Client: The target is 5-formyltetrahydrofolate cyclo-ligase from Burkholderiales: MSEPSSPPSATPPSPAPAAPAAGDDRAALRQRLLQARSAWAETPRFAPAQQQVQAQLMRALEKLEPHCLGVYWPLAGEFNPRDAALQAKALWGCRLALPFARKSPREMQFLAWDGETPSRQDECGILTAQGEPTVPDVVLVPCVGFTDEGFRLGYGGGYFDRYLAAHPEVTAVGLGWALGRLTEAELKPQAHDQPLVGVITEGDS

The starting minibinder is: MKKLSKEEKKEFYAFLKDLKRAAANGDVSPEELEEVIEKYKKFVEENPDEEDLAELFEKVINYVKKNA

Modelled complex:
Amino acid sequence: MSEPSSPPSATPPSPAPAAPAAGDDRAALRQRLLQARSAWAETPRFAPAQQQVQAQLMRALEKLEPHCLGVYWPLAGEFNPRDAALQAKALWGCRLALPFARKSPREMQFLAWDGETPSRQDECGILTAQGEPTVPDVVLVPCVGFTDEGFRLGYGGGYFDRYLAAHPEVTAVGLGWALGRLTEAELKPQAHDQPLVGVITEGDS
Amino acid sequence: MKKLSKEEKKEFYAFLKDLKRAAANGDVSPEELEEVIEKYKKFVEENPDEEDLAELFEKVINYVKKNA
Repeated sequence: MSEPSSPPSATPPSPAPAAPAAGDDRAALRQRLLQARSAWAETPRFAPAQQQVQAQLMRALEKLEPHCLGVYWPLAGEFNPRDAALQAKALWGCRLALPFARKSPREMQFLAWDGETPSRQDECGILTAQGEPTVPDVVLVPCVGFTDEGFRLGYGGGYFDRYLAAHPEVTAVGLGWALGRLTEAELKPQAHDQPLVGVITEGDS
Repeated sequence: MKKLSKEEKKEFYAFLKDLKRAAANGDVSPEELEEVIEKYKKFVEENPDEEDLAELFEKVINYVKKNA
């Protein structure tokens, strides 16, 4: 009998109680969720999920009655809010705005948007409007991850968190996918995080 | 009964946001929780047509209770 020196027989530490520092955990969590989103967005379920979120968003906007709706230009795999924004403008006459993110300092503002495909990029490379600065009363926020309470995991730049902290009167509604739902133990909200009113997903009827 | 105005809804959502953030930070005392529960009861009595907002308020109160 010569099993060579076996690996240490110590039971590996329980992974749950040794949660590492939030910064490293959030980056890894973000990467995992983005990879899952990319894979899921390639499936046939993506298009019907878009329709489900669109319908729910239109019902929410009817109740919220925005004067000015802050929208986002969608990245691949995100819910695309463009049709809902155009419908809200046509049906209720609300103004539209798109964000402009800067890097030095890291801050975000909204620029008035006519609803047409934009022709310029902000400093983060996202298409945006050329209109005057404005402050929307309702803002749509894309979520990589989120909790049922409305705490959000974004892309890591903190742009929406800083914006919402600076504009406490803004009503912020999250848009995400069921695969992005997290527990508070997974997300570990920080003291400066601003919770959203709620997050609309394809699973919410 | 009148529905809340847009400005009143905006203030309501801001209040719930601040309450959730305070609860997540452990910053809601038992006395403050009692005050919020009384505000909820008055809200339901005074705004019977705002069922969706009352439901949202109740969800936030339950979150505060879990974190109190």

Consultant: All structures and changes in binding discussed here are computed predictions rather than measurements.

Client: The first step changes the binder's E to N at position 7 and K to M at position 9. What happens?

Consultant: It ranks far lower, so the start remains the parent sequence. In helix 1, E7 has no lasting contact and K9 only grazes target K63. The variant cannot be placed reliably, and such sparse contacts don't explain why.

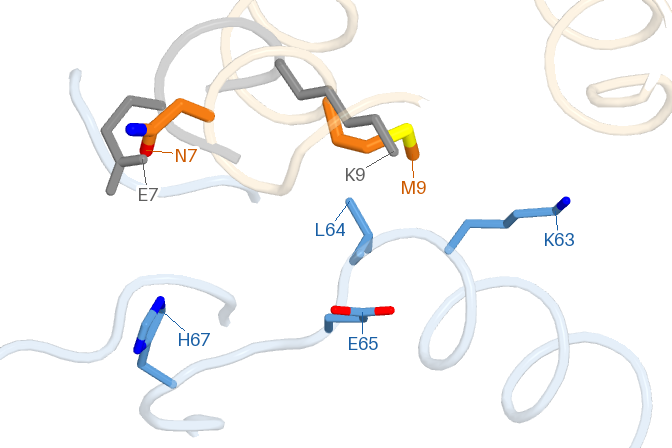
E to N at position 7 and K to M at position 9 near target K63 and E65, with old side chains gray, new ones orange and target residues blue. Throughout, dashed lines are the polar contacts of just the one model drawn; only those that persist from model to model count as bonds in the text.

Client: And E to K at position 7 with K to N at position 10?

Consultant: Predicted binding is about the same, and the parent sequence stays. Position 7 still lacks a steady partner, while position 10 trades packing against target E169 for a light touch on T171. Binder K6 swaps a hydrogen bond to target H67 for one to the L64 backbone.

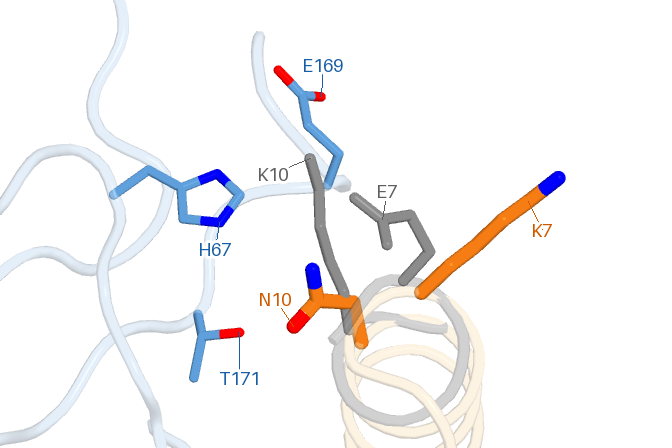
E to K at position 7 and K to N at position 10, with target H67, E169 and T171.

Client: What about A to D at position 14 and L to M at position 56?

Consultant: The pair is expected to hurt badly. Binder A14 skims target P168, and L56, in helix 3, skims target V197. No dependable complex emerges afterward. A carboxylate may be awkward beside that proline, but neither substitution is tested alone.

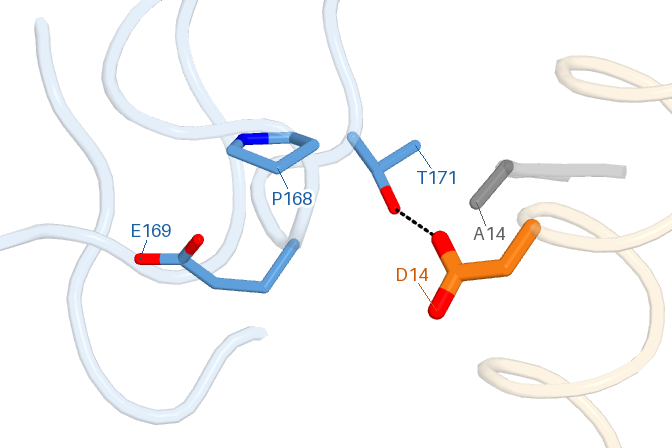
A to D at position 14, with target P168, E169 and T171.

Client: Next, K to R at position 10 and R to H at position 21?

Consultant: This is predicted to bind better and becomes the parent sequence. Where K10 rested against target E169, R10 forms a salt bridge with D137 and hydrogen bonds to the L64 and E65 backbone, as arginine's broad charged tip allows. Binder H21 keeps the packing on target P195 and adds bonds to the A191 and D193 backbone. Elsewhere, binder K9 and K17 gain polar contacts with target E65 and Q194, while K6 loses its hydrogen bonds. Either substitution could carry the gain.

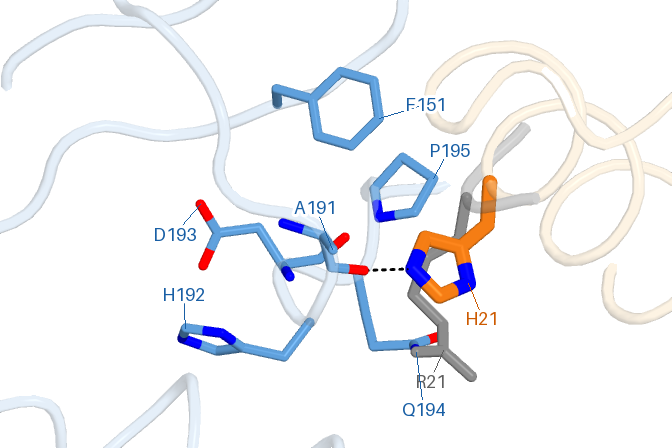
R to H at position 21, with target A191, D193 and P195.

Client: How do R to H at position 10 and K to F at position 20 fare?

Consultant: They rank much lower, with no trustworthy placement. Histidine is shorter and mostly neutral, so it probably loses the bridge to target D137. Phenylalanine cannot replace binder K20's hydrogen bonds to the target backbone at E149, L196 and V197.

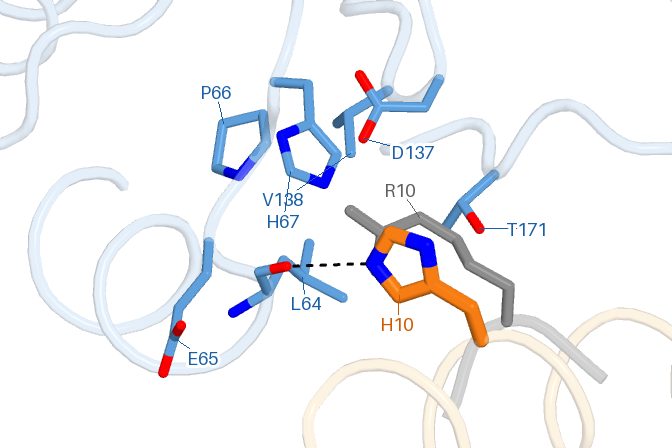
R to H at position 10, with target L64, E65 and D137.

Client: And R to K at position 10 with D to Y at position 52?

Consultant: The modelled interaction gets far weaker, and its geometry is uncertain. Lysine keeps the charge but may not reproduce R10's bonds around target E65 and D137. In helix 3, tyrosine removes the charge that pairs binder D52 with target K63.

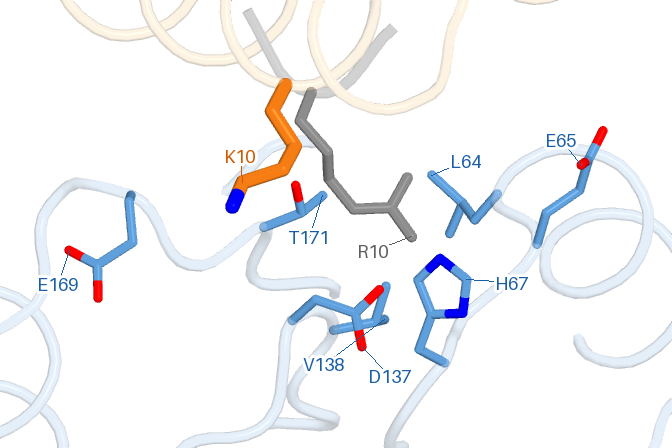
R to K at position 10, with target E65, D137 and E169.

Client: What comes of K to R at position 6 and A to K at position 24?

Consultant: The design ranks higher, so both enter the parent sequence. Position 6 goes from resting on target E65 and H67 to hydrogen bonding with the E65 backbone. Binder K24 keeps alanine's contact with target F151, reaches P189 and bonds to the Q190 backbone. Lysine's nonpolar stem and polar tip plausibly suit that spot, though the credit cannot be divided. Binder H21 loses its bond to target D193.

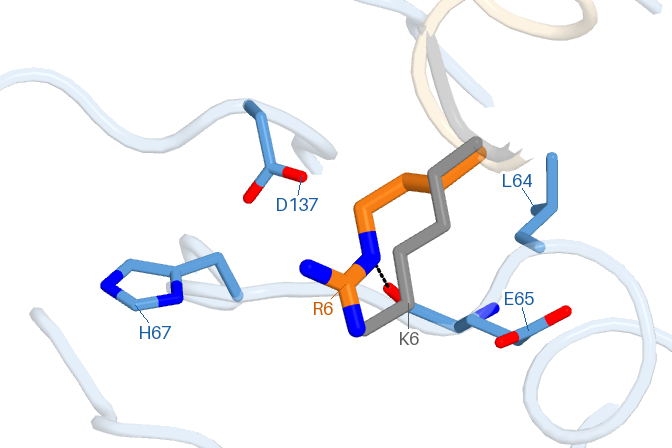
K to R at position 6, with target E65 and H67.

Client: Now K to M at position 9 and K to I at position 24?

Consultant: That is predicted to bind far worse. Binder M9 lies against target K63 and L64, giving up a bond to the K63 backbone and the salt bridge with E65. Binder I24 touches target F151 and P195 but has no bond to Q190. Nonpolar packing seems a poor exchange, even with a new bridge from binder E50 to target K63.

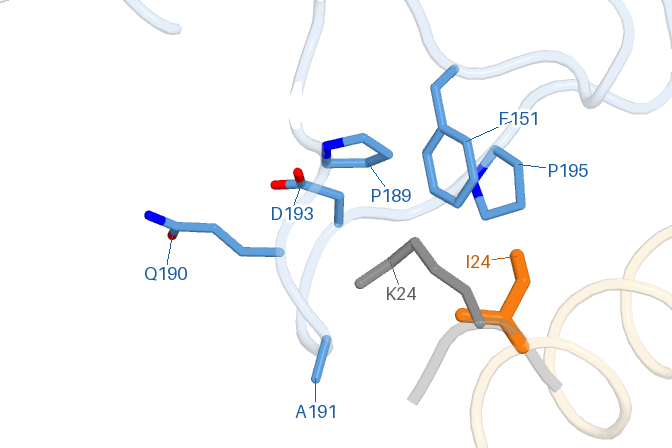
K to I at position 24, with target F151, Q190 and P195.

Client: What about K to R at position 17 and Y to F at position 63?

Consultant: The modelled interaction weakens. Position 17 stays against target P195, but its hydrogen bond moves from Q194 to the P168 backbone. Lacking tyrosine's hydroxyl, binder F63 loses the bond to target E184, along with packing on E184 and F151, and keeps only E149. That loss may be the cause.

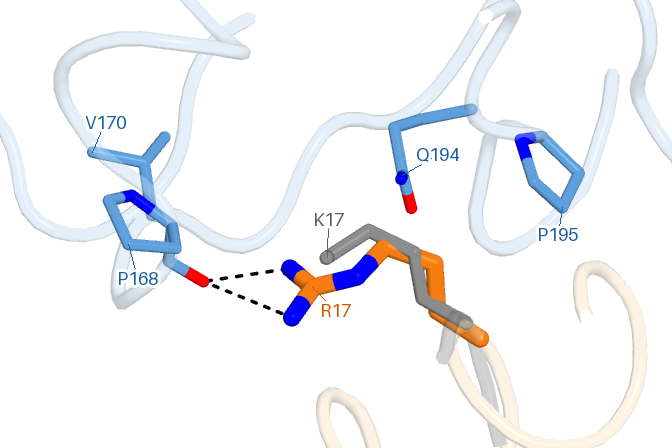
K to R at position 17, with target P168, Q194 and P195.

Client: And K to L at position 20 with K to V at position 24?

Consultant: This step ranks far lower. Both new side chains touch target F151 and a nearby proline, but neither can donate the lysines' hydrogen bonds to the target backbone. The patch apparently needs more than hydrophobic cover.

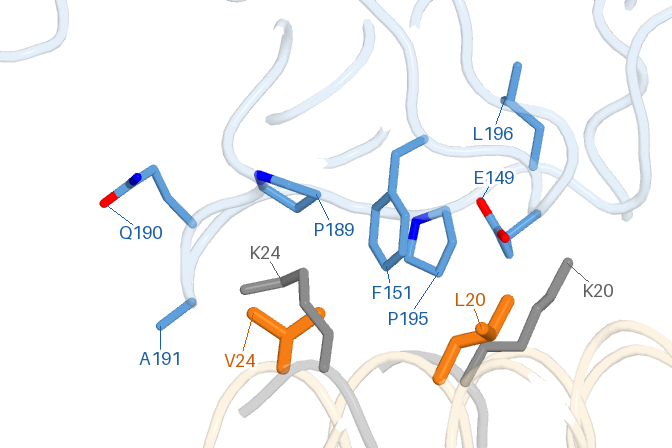
K to L at position 20 and K to V at position 24, with target F151, P189 and P195.

Client: Suppose it is K to D at position 20 and K to R at position 24?

Consultant: Much worse binding is predicted, with no settled arrangement. Arginine could still donate hydrogen bonds, but aspartate puts negative charge near target E149 and the backbone oxygens that binder K20 engages, making it the likelier culprit.

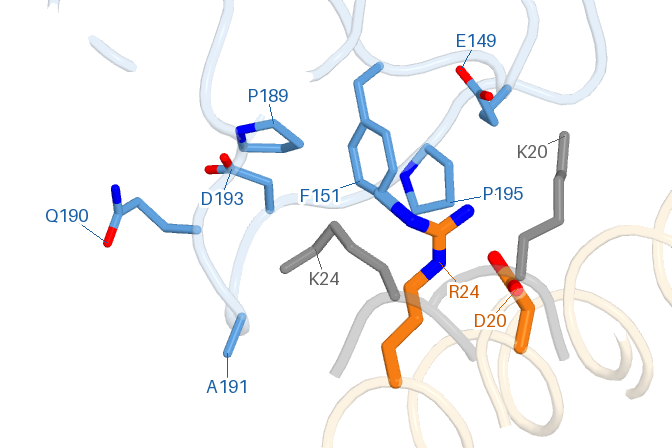
K to D at position 20 and K to R at position 24, with target E149, F151 and Q190.

Client: How about R to K at position 6 and L to N at position 56?

Consultant: Together they are expected to hurt. Binder K6 retains the bond to target E65's backbone and adds packing on E65 and H67, while N56 loses leucine's faint contact with target V197. The contacts explain little; asparagine might unsettle helix 3.

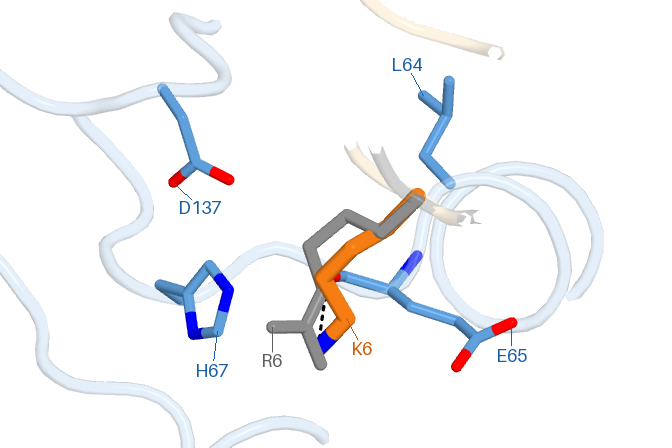
R to K at position 6, with target E65 and H67.

Client: Then K to F at position 17 and K to S at position 24?

Consultant: The variant ranks much lower and has no reliable pose. Phenylalanine cannot make binder K17's hydrogen bond to target Q194, and serine is probably too short to span target F151, P189 and Q190 as K24 does.

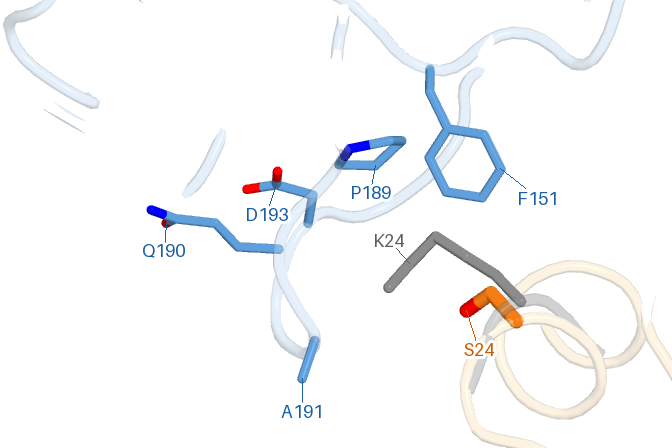
K to S at position 24, laid onto the parent sequence's pose, with target F151, P189 and Q190.

Client: What do K to N at position 9 and Y to K at position 63 do?

Consultant: They greatly weaken the modelled interaction, leaving the new contacts unclear. Asparagine has no charge to pair with target E65. Lysine might seem suited to target E149 and E184, but it removes the ring that lies against them and F151.

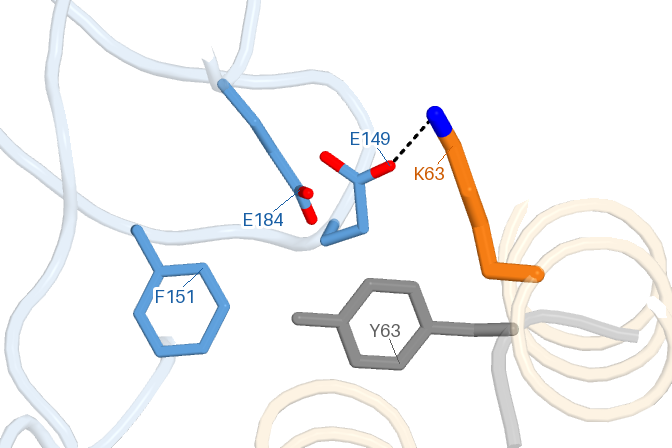
Y to K at position 63, with target E149, F151 and E184.

Client: And R to K at position 6 with Y to F at position 13?

Consultant: This ranks lower. Like tyrosine, binder F13 sits against target L64, T171 and V197. Binder K6 keeps the bond to target E65 and gains a bridge to D137, but K9 loses its salt bridge and R10 its backbone bonds. That rearrangement may be the cost, and either substitution could cause it.

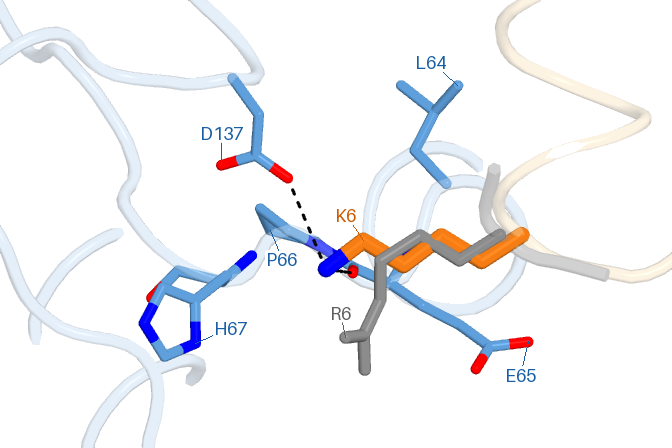
R to K at position 6, with target L64, E65 and D137.

Client: What of K to E at position 9 and K to Y at position 20?

Consultant: They are expected to hurt severely, and no convincing complex results. Glutamate would likely repel target E65, formerly binder K9's partner. Bulky tyrosine probably cannot match K20's bonds to the target backbone.

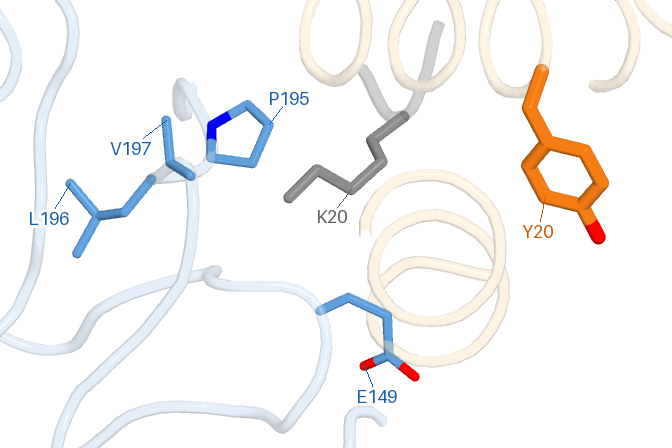
K to Y at position 20, laid onto the parent sequence's pose, with target E149, L196 and V197.

Client: And R to H at position 6 with R to E at position 10?

Consultant: Predicted binding is far worse, with the placement unresolved. Histidine may fall short of target E65's backbone, and glutamate would face target D137 with a like charge where R10 forms a salt bridge.

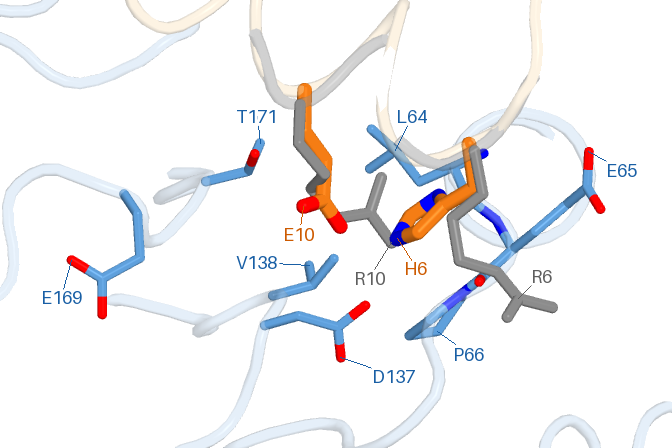
R to H at position 6 and R to E at position 10, laid onto the parent sequence's pose, with target E65 and D137.

Client: Which design is best overall?

Consultant: The one carrying R6, R10, H21 and K24. It ranks far higher than the start, with a confidently predicted interface: MKKLSREEKREFYAFLKDLKHAAKNGDVSPEELEEVIEKYKKFVEENPDEEDLAELFEKVINYVKKNA

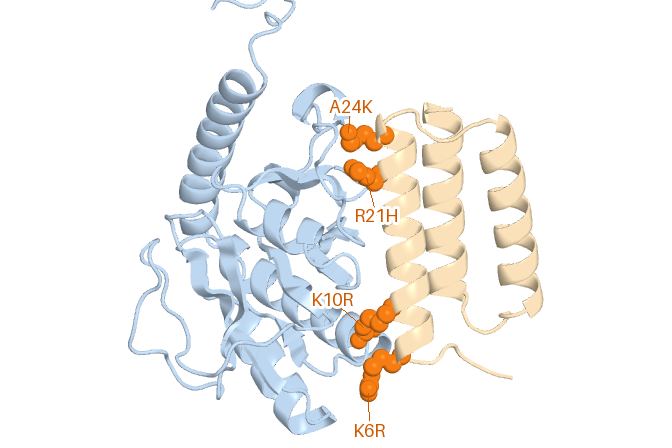
The whole final complex, with the target pale blue, the binder pale orange and side chains that differ from the start as orange spheres.

Client: What does this target want from a binder?

Consultant: The predictions favor long, positive hydrogen bond donors along helix 1. Binder R6, K9 and R10 engage the target's backbone from K63 to E65 and its acidic E65 and D137. Binder K17, K20 and K24, joined by H21 and N25, combine packing with hydrogen bonds, mostly to backbone, around target F151, A191 and P195. Aromatic Y13 covers target L64, T171 and V197. From helix 3, acidic D52 pairs with target K63, and Y63 offers target E184 a ring and a hydroxyl.

The predictions disfavor acidic residues at positions 9, 10 and 20, and hydrophobic replacements for the interface lysines. Because the substitutions come in pairs, each single-position preference remains an inference.